The target was a bacterial VOC domain-containing protein.

Target sequence: MNDAPPHSIAAILPCSDLDASTAFYEKLGLSVVSDYGSYRLLEDGKGWQLHLTNESQPTWPERDQNPFGLYLYTERVADLAGAVRDAILGPVKAPTHKPWGMYEFALSDPDETLVRVGWPSRLME

Starting binder sequence: GKIDLDEAIEILEYAAYKLSQQGYSIKISKKTAQKVADYIDENDLDLDKEELIDIIADWLKENIR

Co-folded model of the target and the binder:
Amino acid sequence: MNDAPPHSIAAILPCSDLDASTAFYEKLGLSVVSDYGSYRLLEDGKGWQLHLTNESQPTWPERDQNPFGLYLYTERVADLAGAVRDAILGPVKAPTHKPWGMYEFALSDPDETLVRVGWPSRLME
Amino acid sequence: GKIDLDEAIEILEYAAYKLSQQGYSIKISKKTAQKVADYIDENDLDLDKEELIDIIADWLKENIR
Repeated sequence: MNDAPPHSIAAILPCSDLDASTAFYEKLGLSVVSDYGSYRLLEDGKGWQLHLTNESQPTWPERDQNPFGLYLYTERVADLAGAVRDAILGPVKAPTHKPWGMYEFALSDPDETLVRVGWPSRLME
Repeated sequence: GKIDLDEAIEILEYAAYKLSQQGYSIKISKKTAQKVADYIDENDLDLDKEELIDIIADWLKENIR
């Protein structure tokens, strides 16, 4: 097996409950590829990389003041929305075309990280 | 008026977008959306969505911390 990491970037997200956060991101197509107990590496196999940790991290004063956001680009945005329909923020429960040029939907993860999943509107004809 | 959380999220999203064009950053969250819903209910704002977006954008701008 090739042990070299890819030339890439991964987000490291603090999590109060690793199992809950893992289940959340698994619905978006990520899978655990390494588990060190208090630190898990998740990937979708196509370029998304995420680390989840319940170790002490610099914290915001309240969970609802969590400043983190993720933008997940995929042309499969509609398929993923179907998988997480009930959790989608807002009344439409589906991707919509936004004034900032994206066809997207948004979720809150268990620690209030804002997760947007989308694709450029001009490419979604 | 009485507005549910999902409607409040939509208003918040567009208000935050309006504010971003003015250099302000407001994170979309369920808890902020609940504050928006509470403000609309407490002040009996029975207005159309576009008017609510404008009012909520101004309110958030003055109450950002």

All structures, and the effect of every sequence change, were inferred from computational predictions rather than measured.

## Round 1: I9V and K31Q

Changing the binder by I9V and K31Q was predicted to be deleterious relative to the starting design, the initial reference. In helix 1, V9 still lay against target L89 and G90, and in helix 2, Q31 stayed beside target D64. With the contacts unchanged, the loss may have reflected less hydrophobic bulk at position 9 or the removal of a positive charge near D64.

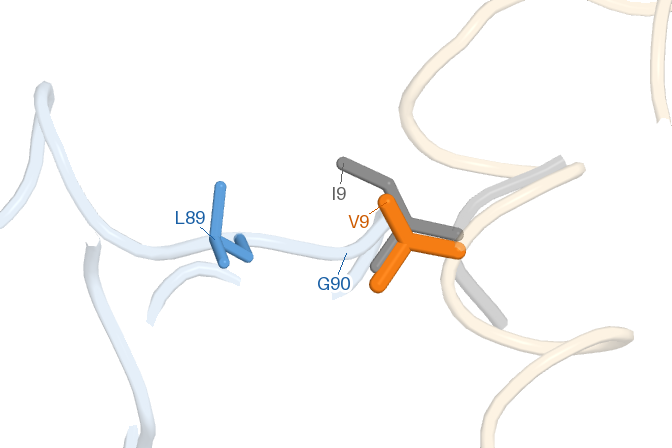
I9V beside target L89 and G90, with the old side chain gray, the new one orange and target residues blue. Throughout, dashed lines are the polar contacts of just the one model drawn; the text goes by what most predictions agree on, which may be fewer bonds.

## Round 2: Y17V

Y17V produced a large predicted loss. Binder Y17, in helix 1, had rested against target P99 and W100, and the variant could not be placed reliably on the target. Aromatic rings pair well with proline and tryptophan, and valine was probably too short to cover this surface.

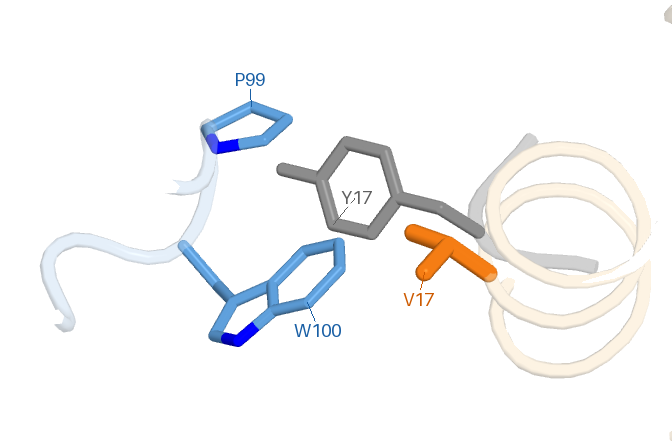
Y17V with target P99 and W100.

## Round 3: I9F and S29N

With I9F and S29N, predicted affinity increased, and the variant became the reference. Whereas I9 had touched target L89 and G90, F9 reached L89, A106 and L114, a hydrophobic patch suited to a large ring. Binder loop residue 29 made no stable contact before or after, so F9 was the likelier contributor, although it was not tested alone. Elsewhere, binder Y17 gained a hydrogen bond to the target P99 backbone, while K27 lost side-chain packing with target N66 and a hydrogen bond to the E112 backbone.

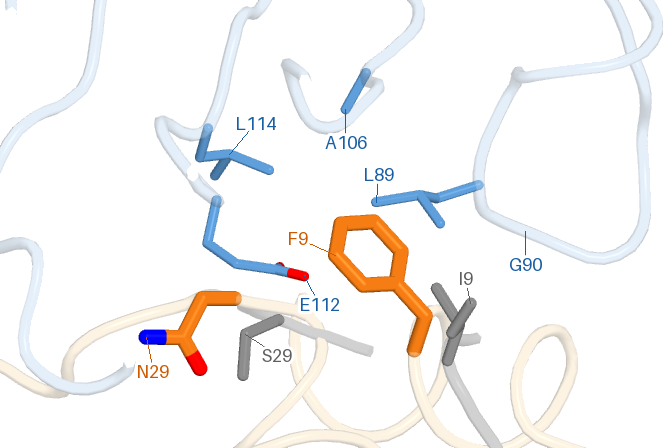
I9F and S29N with target L89, G90, A106, E112 and L114.

## Round 4: K27Y and I28Q

Computed binding went down with the loop changes K27Y and I28Q. Y27 kept contact with target P67 but lacked the lysine's hydrogen bond to the N66 backbone. Q28 formed a hydrogen bond to target R116 but gave up the isoleucine's contact with L114. The new polar interaction apparently did not offset these losses.

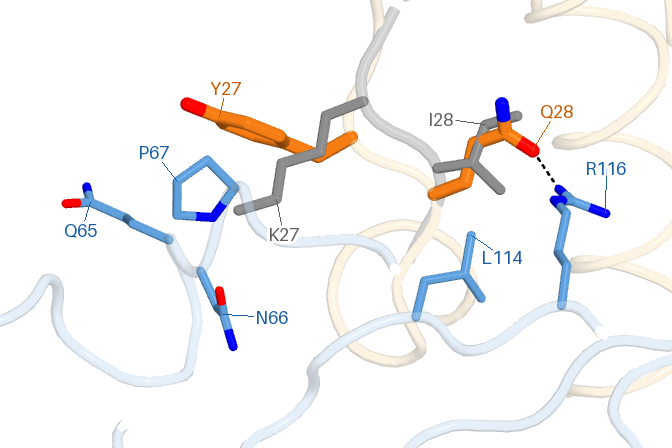
K27Y and I28Q with target Q65, N66, P67, L114 and R116.

## Round 5: E13D and K31Q

E13D with K31Q was predicted to be neutral, and the reference was retained. In helix 1, the shorter D13 kept the salt bridge to target R116 and the contact with W100, remained near the like-charged E104, and lost the bridge to K98. Q31 still touched target D64 but could not form the lysine's salt bridge with it. Neither lost bridge appeared essential, which also hinted that I9V had caused the loss in round 1.

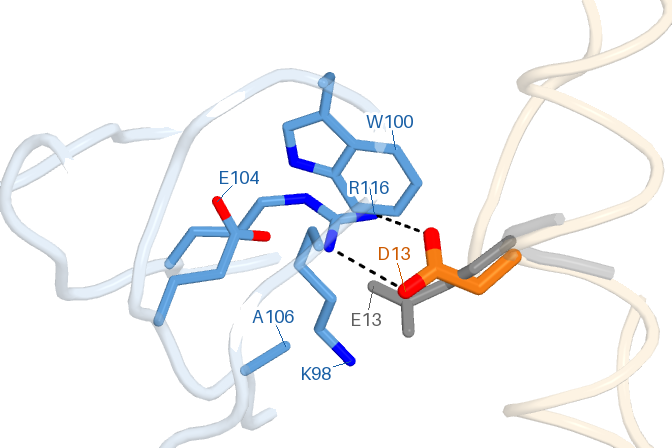
E13D with target K98, W100, E104, A106 and R116.

## Round 6: D6T and I28F

Predicted affinity fell sharply with D6T and I28F, and no dependable binding arrangement emerged. Binder D6, in helix 1, had lain against target G90 and P91, with a hydrogen bond to the G90 backbone and a salt bridge to K93. I28 had touched target L114. Threonine could not supply the salt bridge, but the effects of the two changes were not separable.

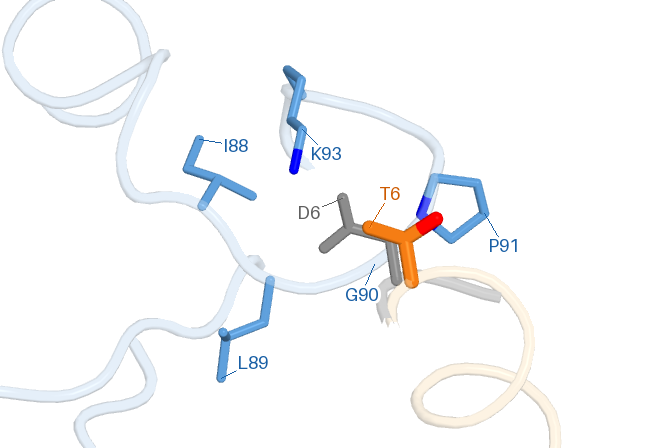
D6T with target I88, L89, G90, P91 and K93.

## Round 7: E13R and K27P

The pair E13R and K27P was predicted to be strongly deleterious, leaving the binder's position uncertain. Arginine put a positive charge where E13 had paired with target K98 and R116, which could have caused repulsion. Proline removed the side chain that had hydrogen-bonded to the target N66 backbone and may also have constrained the binder's loop.

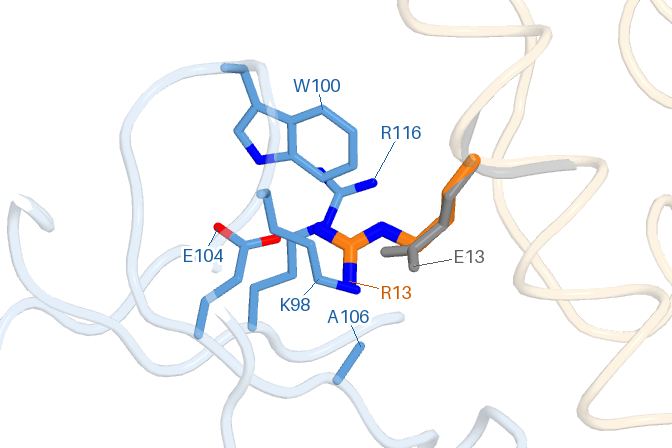
E13R, with the variant laid onto the reference pose, beside target K98, W100, E104, A106 and R116.

## Round 8: D6Q and F9V

A large predicted loss followed D6Q and F9V, and the complex could not be modelled with confidence. Glutamine lacked the charge with which D6 had engaged target K93, and valine lacked the ring that had spanned target L89, A106 and L114. Neighboring anchors on helix 1 were thus probably weakened together.

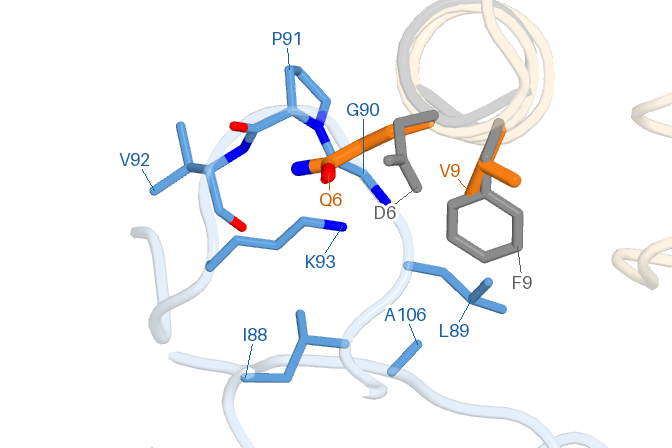
D6Q and F9V, with the variant laid onto the reference pose, beside target I88, L89, G90, P91, V92, K93 and A106.

## Round 9: I28M

I28M alone decreased predicted affinity. I28 had sat against target L114, whereas M28 only grazed L114 and R116. The binder also lost the E13 salt bridge to target R116 and the K27 contact with P67. Hydrophobicity alone seemed insufficient here, perhaps because flexible methionine settled less firmly against L114.

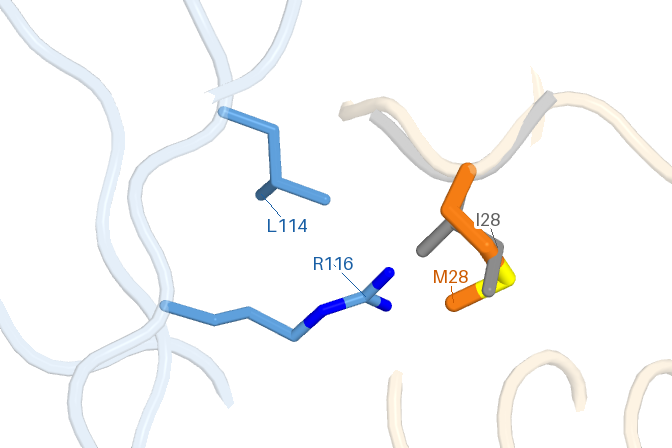
I28M with target L114 and R116.

## Round 10: Y14F and Y17I

Computed binding dropped steeply with Y14F and Y17I, both in helix 1. F14 made only marginal contact with target P99, which Y14 had packed against. I17 still touched target P99 and W100 but had no hydroxyl to bond with the P99 backbone. Given the result for Y17V, losing Y17 was the more likely cause.

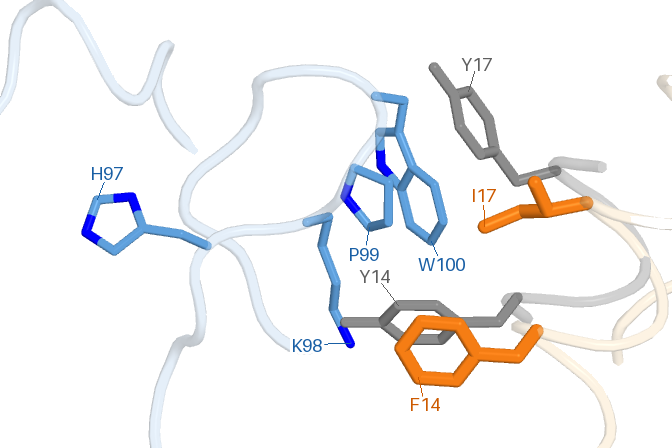
Y17I and Y14F with target H97, K98, P99 and W100.

## Round 11: D48P and I64Y

D48P and I64Y left predicted affinity essentially unchanged and were not carried forward. Neither binder position, 48 in a loop or 64 in helix 3, made a lasting contact with the target before or after, consistent with their tolerance of substitution.

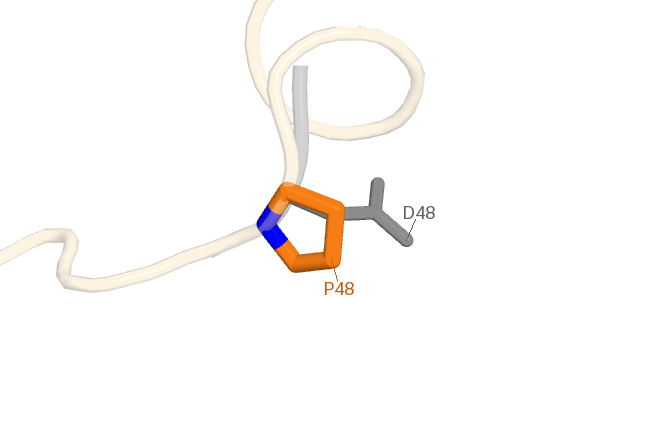
D48P, with no target residue close enough to be drawn.

## Round 12: E7Q and Y17M

E7Q with Y17M gave a predicted loss. Binder E7, in helix 1, had only brushed target P91, and Q7 made no persistent contact. M17 preserved packing with target P99 and W100 but not the hydrogen bond to the P99 backbone. The loss was smaller than in the variants carrying V17 or I17, possibly because methionine reaches further and suits a helix better.

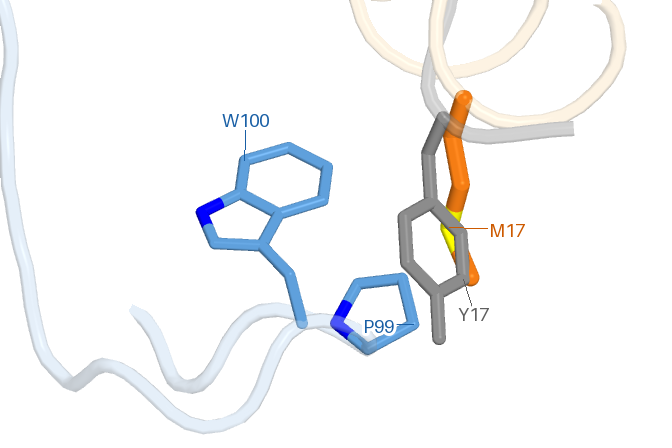
Y17M with target P99 and W100.

## Round 13: D6K and E7Q

D6K and E7Q were predicted to be highly deleterious. K6 hydrogen-bonded to the target I88 backbone and lay against L89 and G90, but lost the aspartate's interactions with K93, P91 and the G90 backbone. Q7 remained marginal at target P91. Charge reversal near K93 was the probable cause, in line with the large predicted losses of the other variants lacking D6.

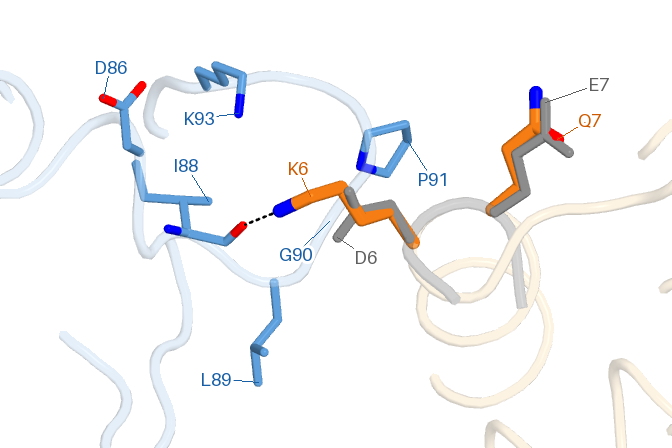
D6K and E7Q with target D86, I88, L89, G90, P91 and K93.

## Round 14: F9L and K31N

Predicted affinity decreased greatly with F9L and K31N, and no reliable placement was found. Leucine may have filled the target's L89, A106 and L114 patch less fully than phenylalanine, and asparagine removed the salt bridge to target D64. That bridge had seemed dispensable in round 5, which pointed toward F9L.

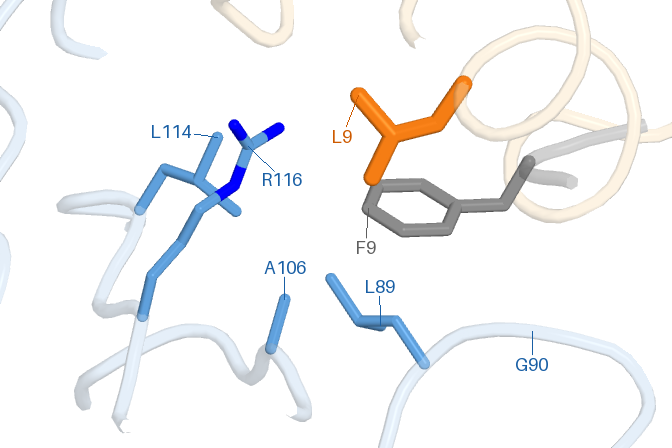
F9L with target L89, G90, A106, L114 and R116.

## Round 15: I28Y

I28Y was predicted to be beneficial and was adopted into the reference. Y28 maintained the contact with target L114. Nearby, binder N29 gained a hydrogen bond to the target E112 backbone and K31 came against E112, although binder E13 lost its salt bridge to R116. The tyrosine may have seated the loop more favorably. The similar ring in I28F had accompanied a large predicted loss, suggesting that either D6T was responsible there or the hydroxyl mattered.

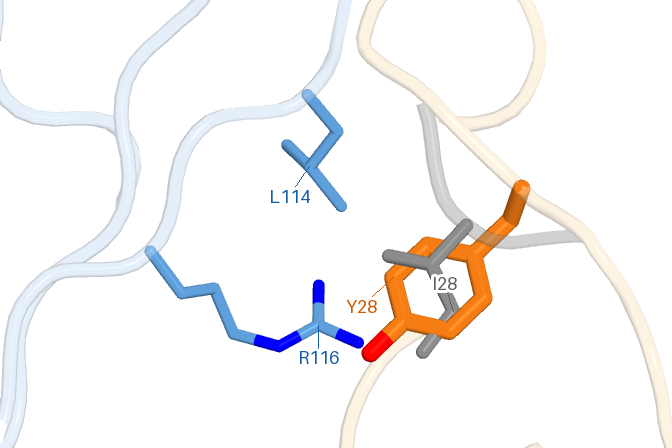
I28Y with target L114 and R116.

## Round 16: D4T and K27I

The combination of D4T and K27I was predicted to be neutral, so the reference stood. Binder loop position 4 made no stable target contact in either form. I27 still touched target P67, but the lysine's hydrogen bonds to the P67 and F68 backbones gave way to one between the binder's backbone and target Q65. New hydrogen bonds from binder N29 to the target N66 backbone and from binder T32 to Q65 may have compensated.

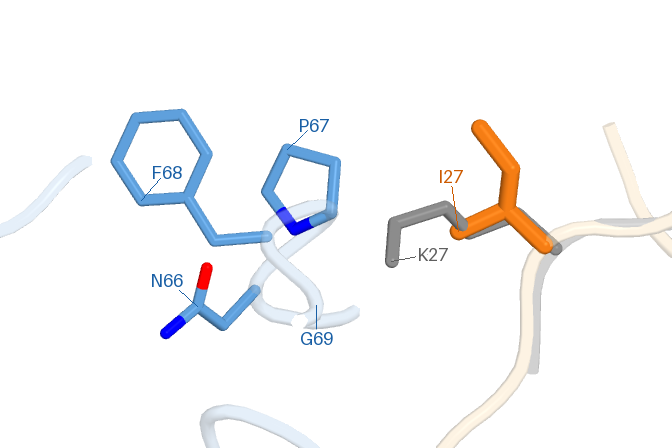
K27I with target N66, P67, F68 and G69.

## Round 17: F9R

F9R on its own caused a large predicted loss. R9 touched target L89 but no longer A106 or L114. Binder K27, N29 and K30 also lost interactions with target P67, E112 and L89, respectively, although the E13 salt bridge to R116 returned. A charged side chain was probably a poor match for this hydrophobic patch.

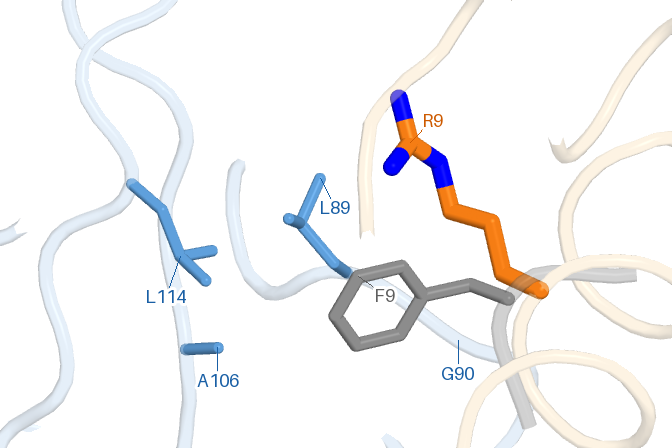
F9R with target L89, G90, A106 and L114.

## Round 18: Y14L and K31G

Computed binding went up with Y14L and K31G, and this variant became the reference. L14 kept the contact with target P99, while G31 replaced the lysine's packing against target E112 with a hydrogen bond from its own backbone. Binder N29 gained a hydrogen bond to the target R63 backbone and contact with D64, and binder K35 formed a salt bridge with E62. Removing the side chain may have let helix 2 approach more closely, but neither change was tested alone.

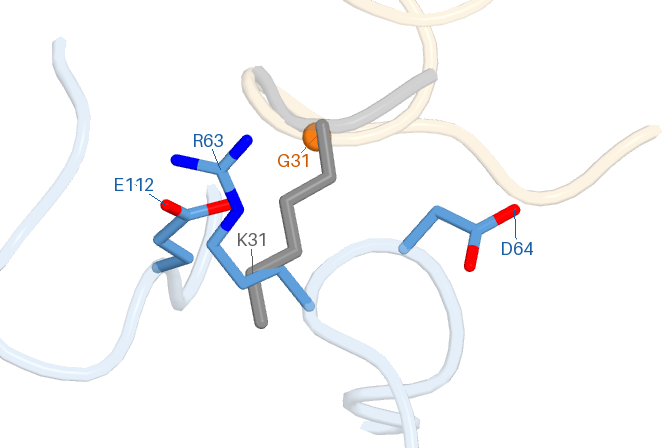
K31G with target R63, D64 and E112.

## Final design

The round 18 variant was the best overall. It carried I9F, Y14L, I28Y, S29N and K31G, with a large predicted gain over the start and a confidently modelled interface.

Final binder sequence: GKIDLDEAFEILELAAYKLSQQGYSIKYNKGTAQKVADYIDENDLDLDKEELIDIIADWLKENIR

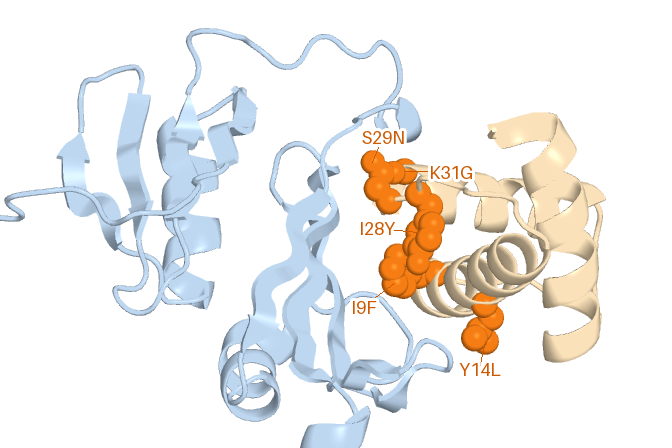
The final complex, with the target pale blue, the binder pale orange and side chains that differ from the start as orange spheres.

## What the predictions favored

On helix 1, the predictions favored aspartate at binder position 6 for target K93 and the G90 backbone, phenylalanine at 9 for L89, A106 and L114, and tyrosine at 17 for P99 and W100. An acidic residue suited position 13, facing target K98 and R116, and leucine was accommodated at 14 against P99.

In the loop, tyrosine was preferred at 28, where in the final model it lay against target L114 and R116 and hydrogen-bonded to R116. N29 bonded to the target R63 and E112 backbones, while position 27 accepted lysine or isoleucine. On helix 2, the best design had glycine at 31 beside target E112 and lysine at 35 paired with E62 and D64.

The predictions argued against smaller or charged residues at 9, aliphatic residues at 17 and methionine at 28. Variants that replaced D6, reversed the charge at 13 or placed glutamine at 28 also fared poorly, although each carried a second change.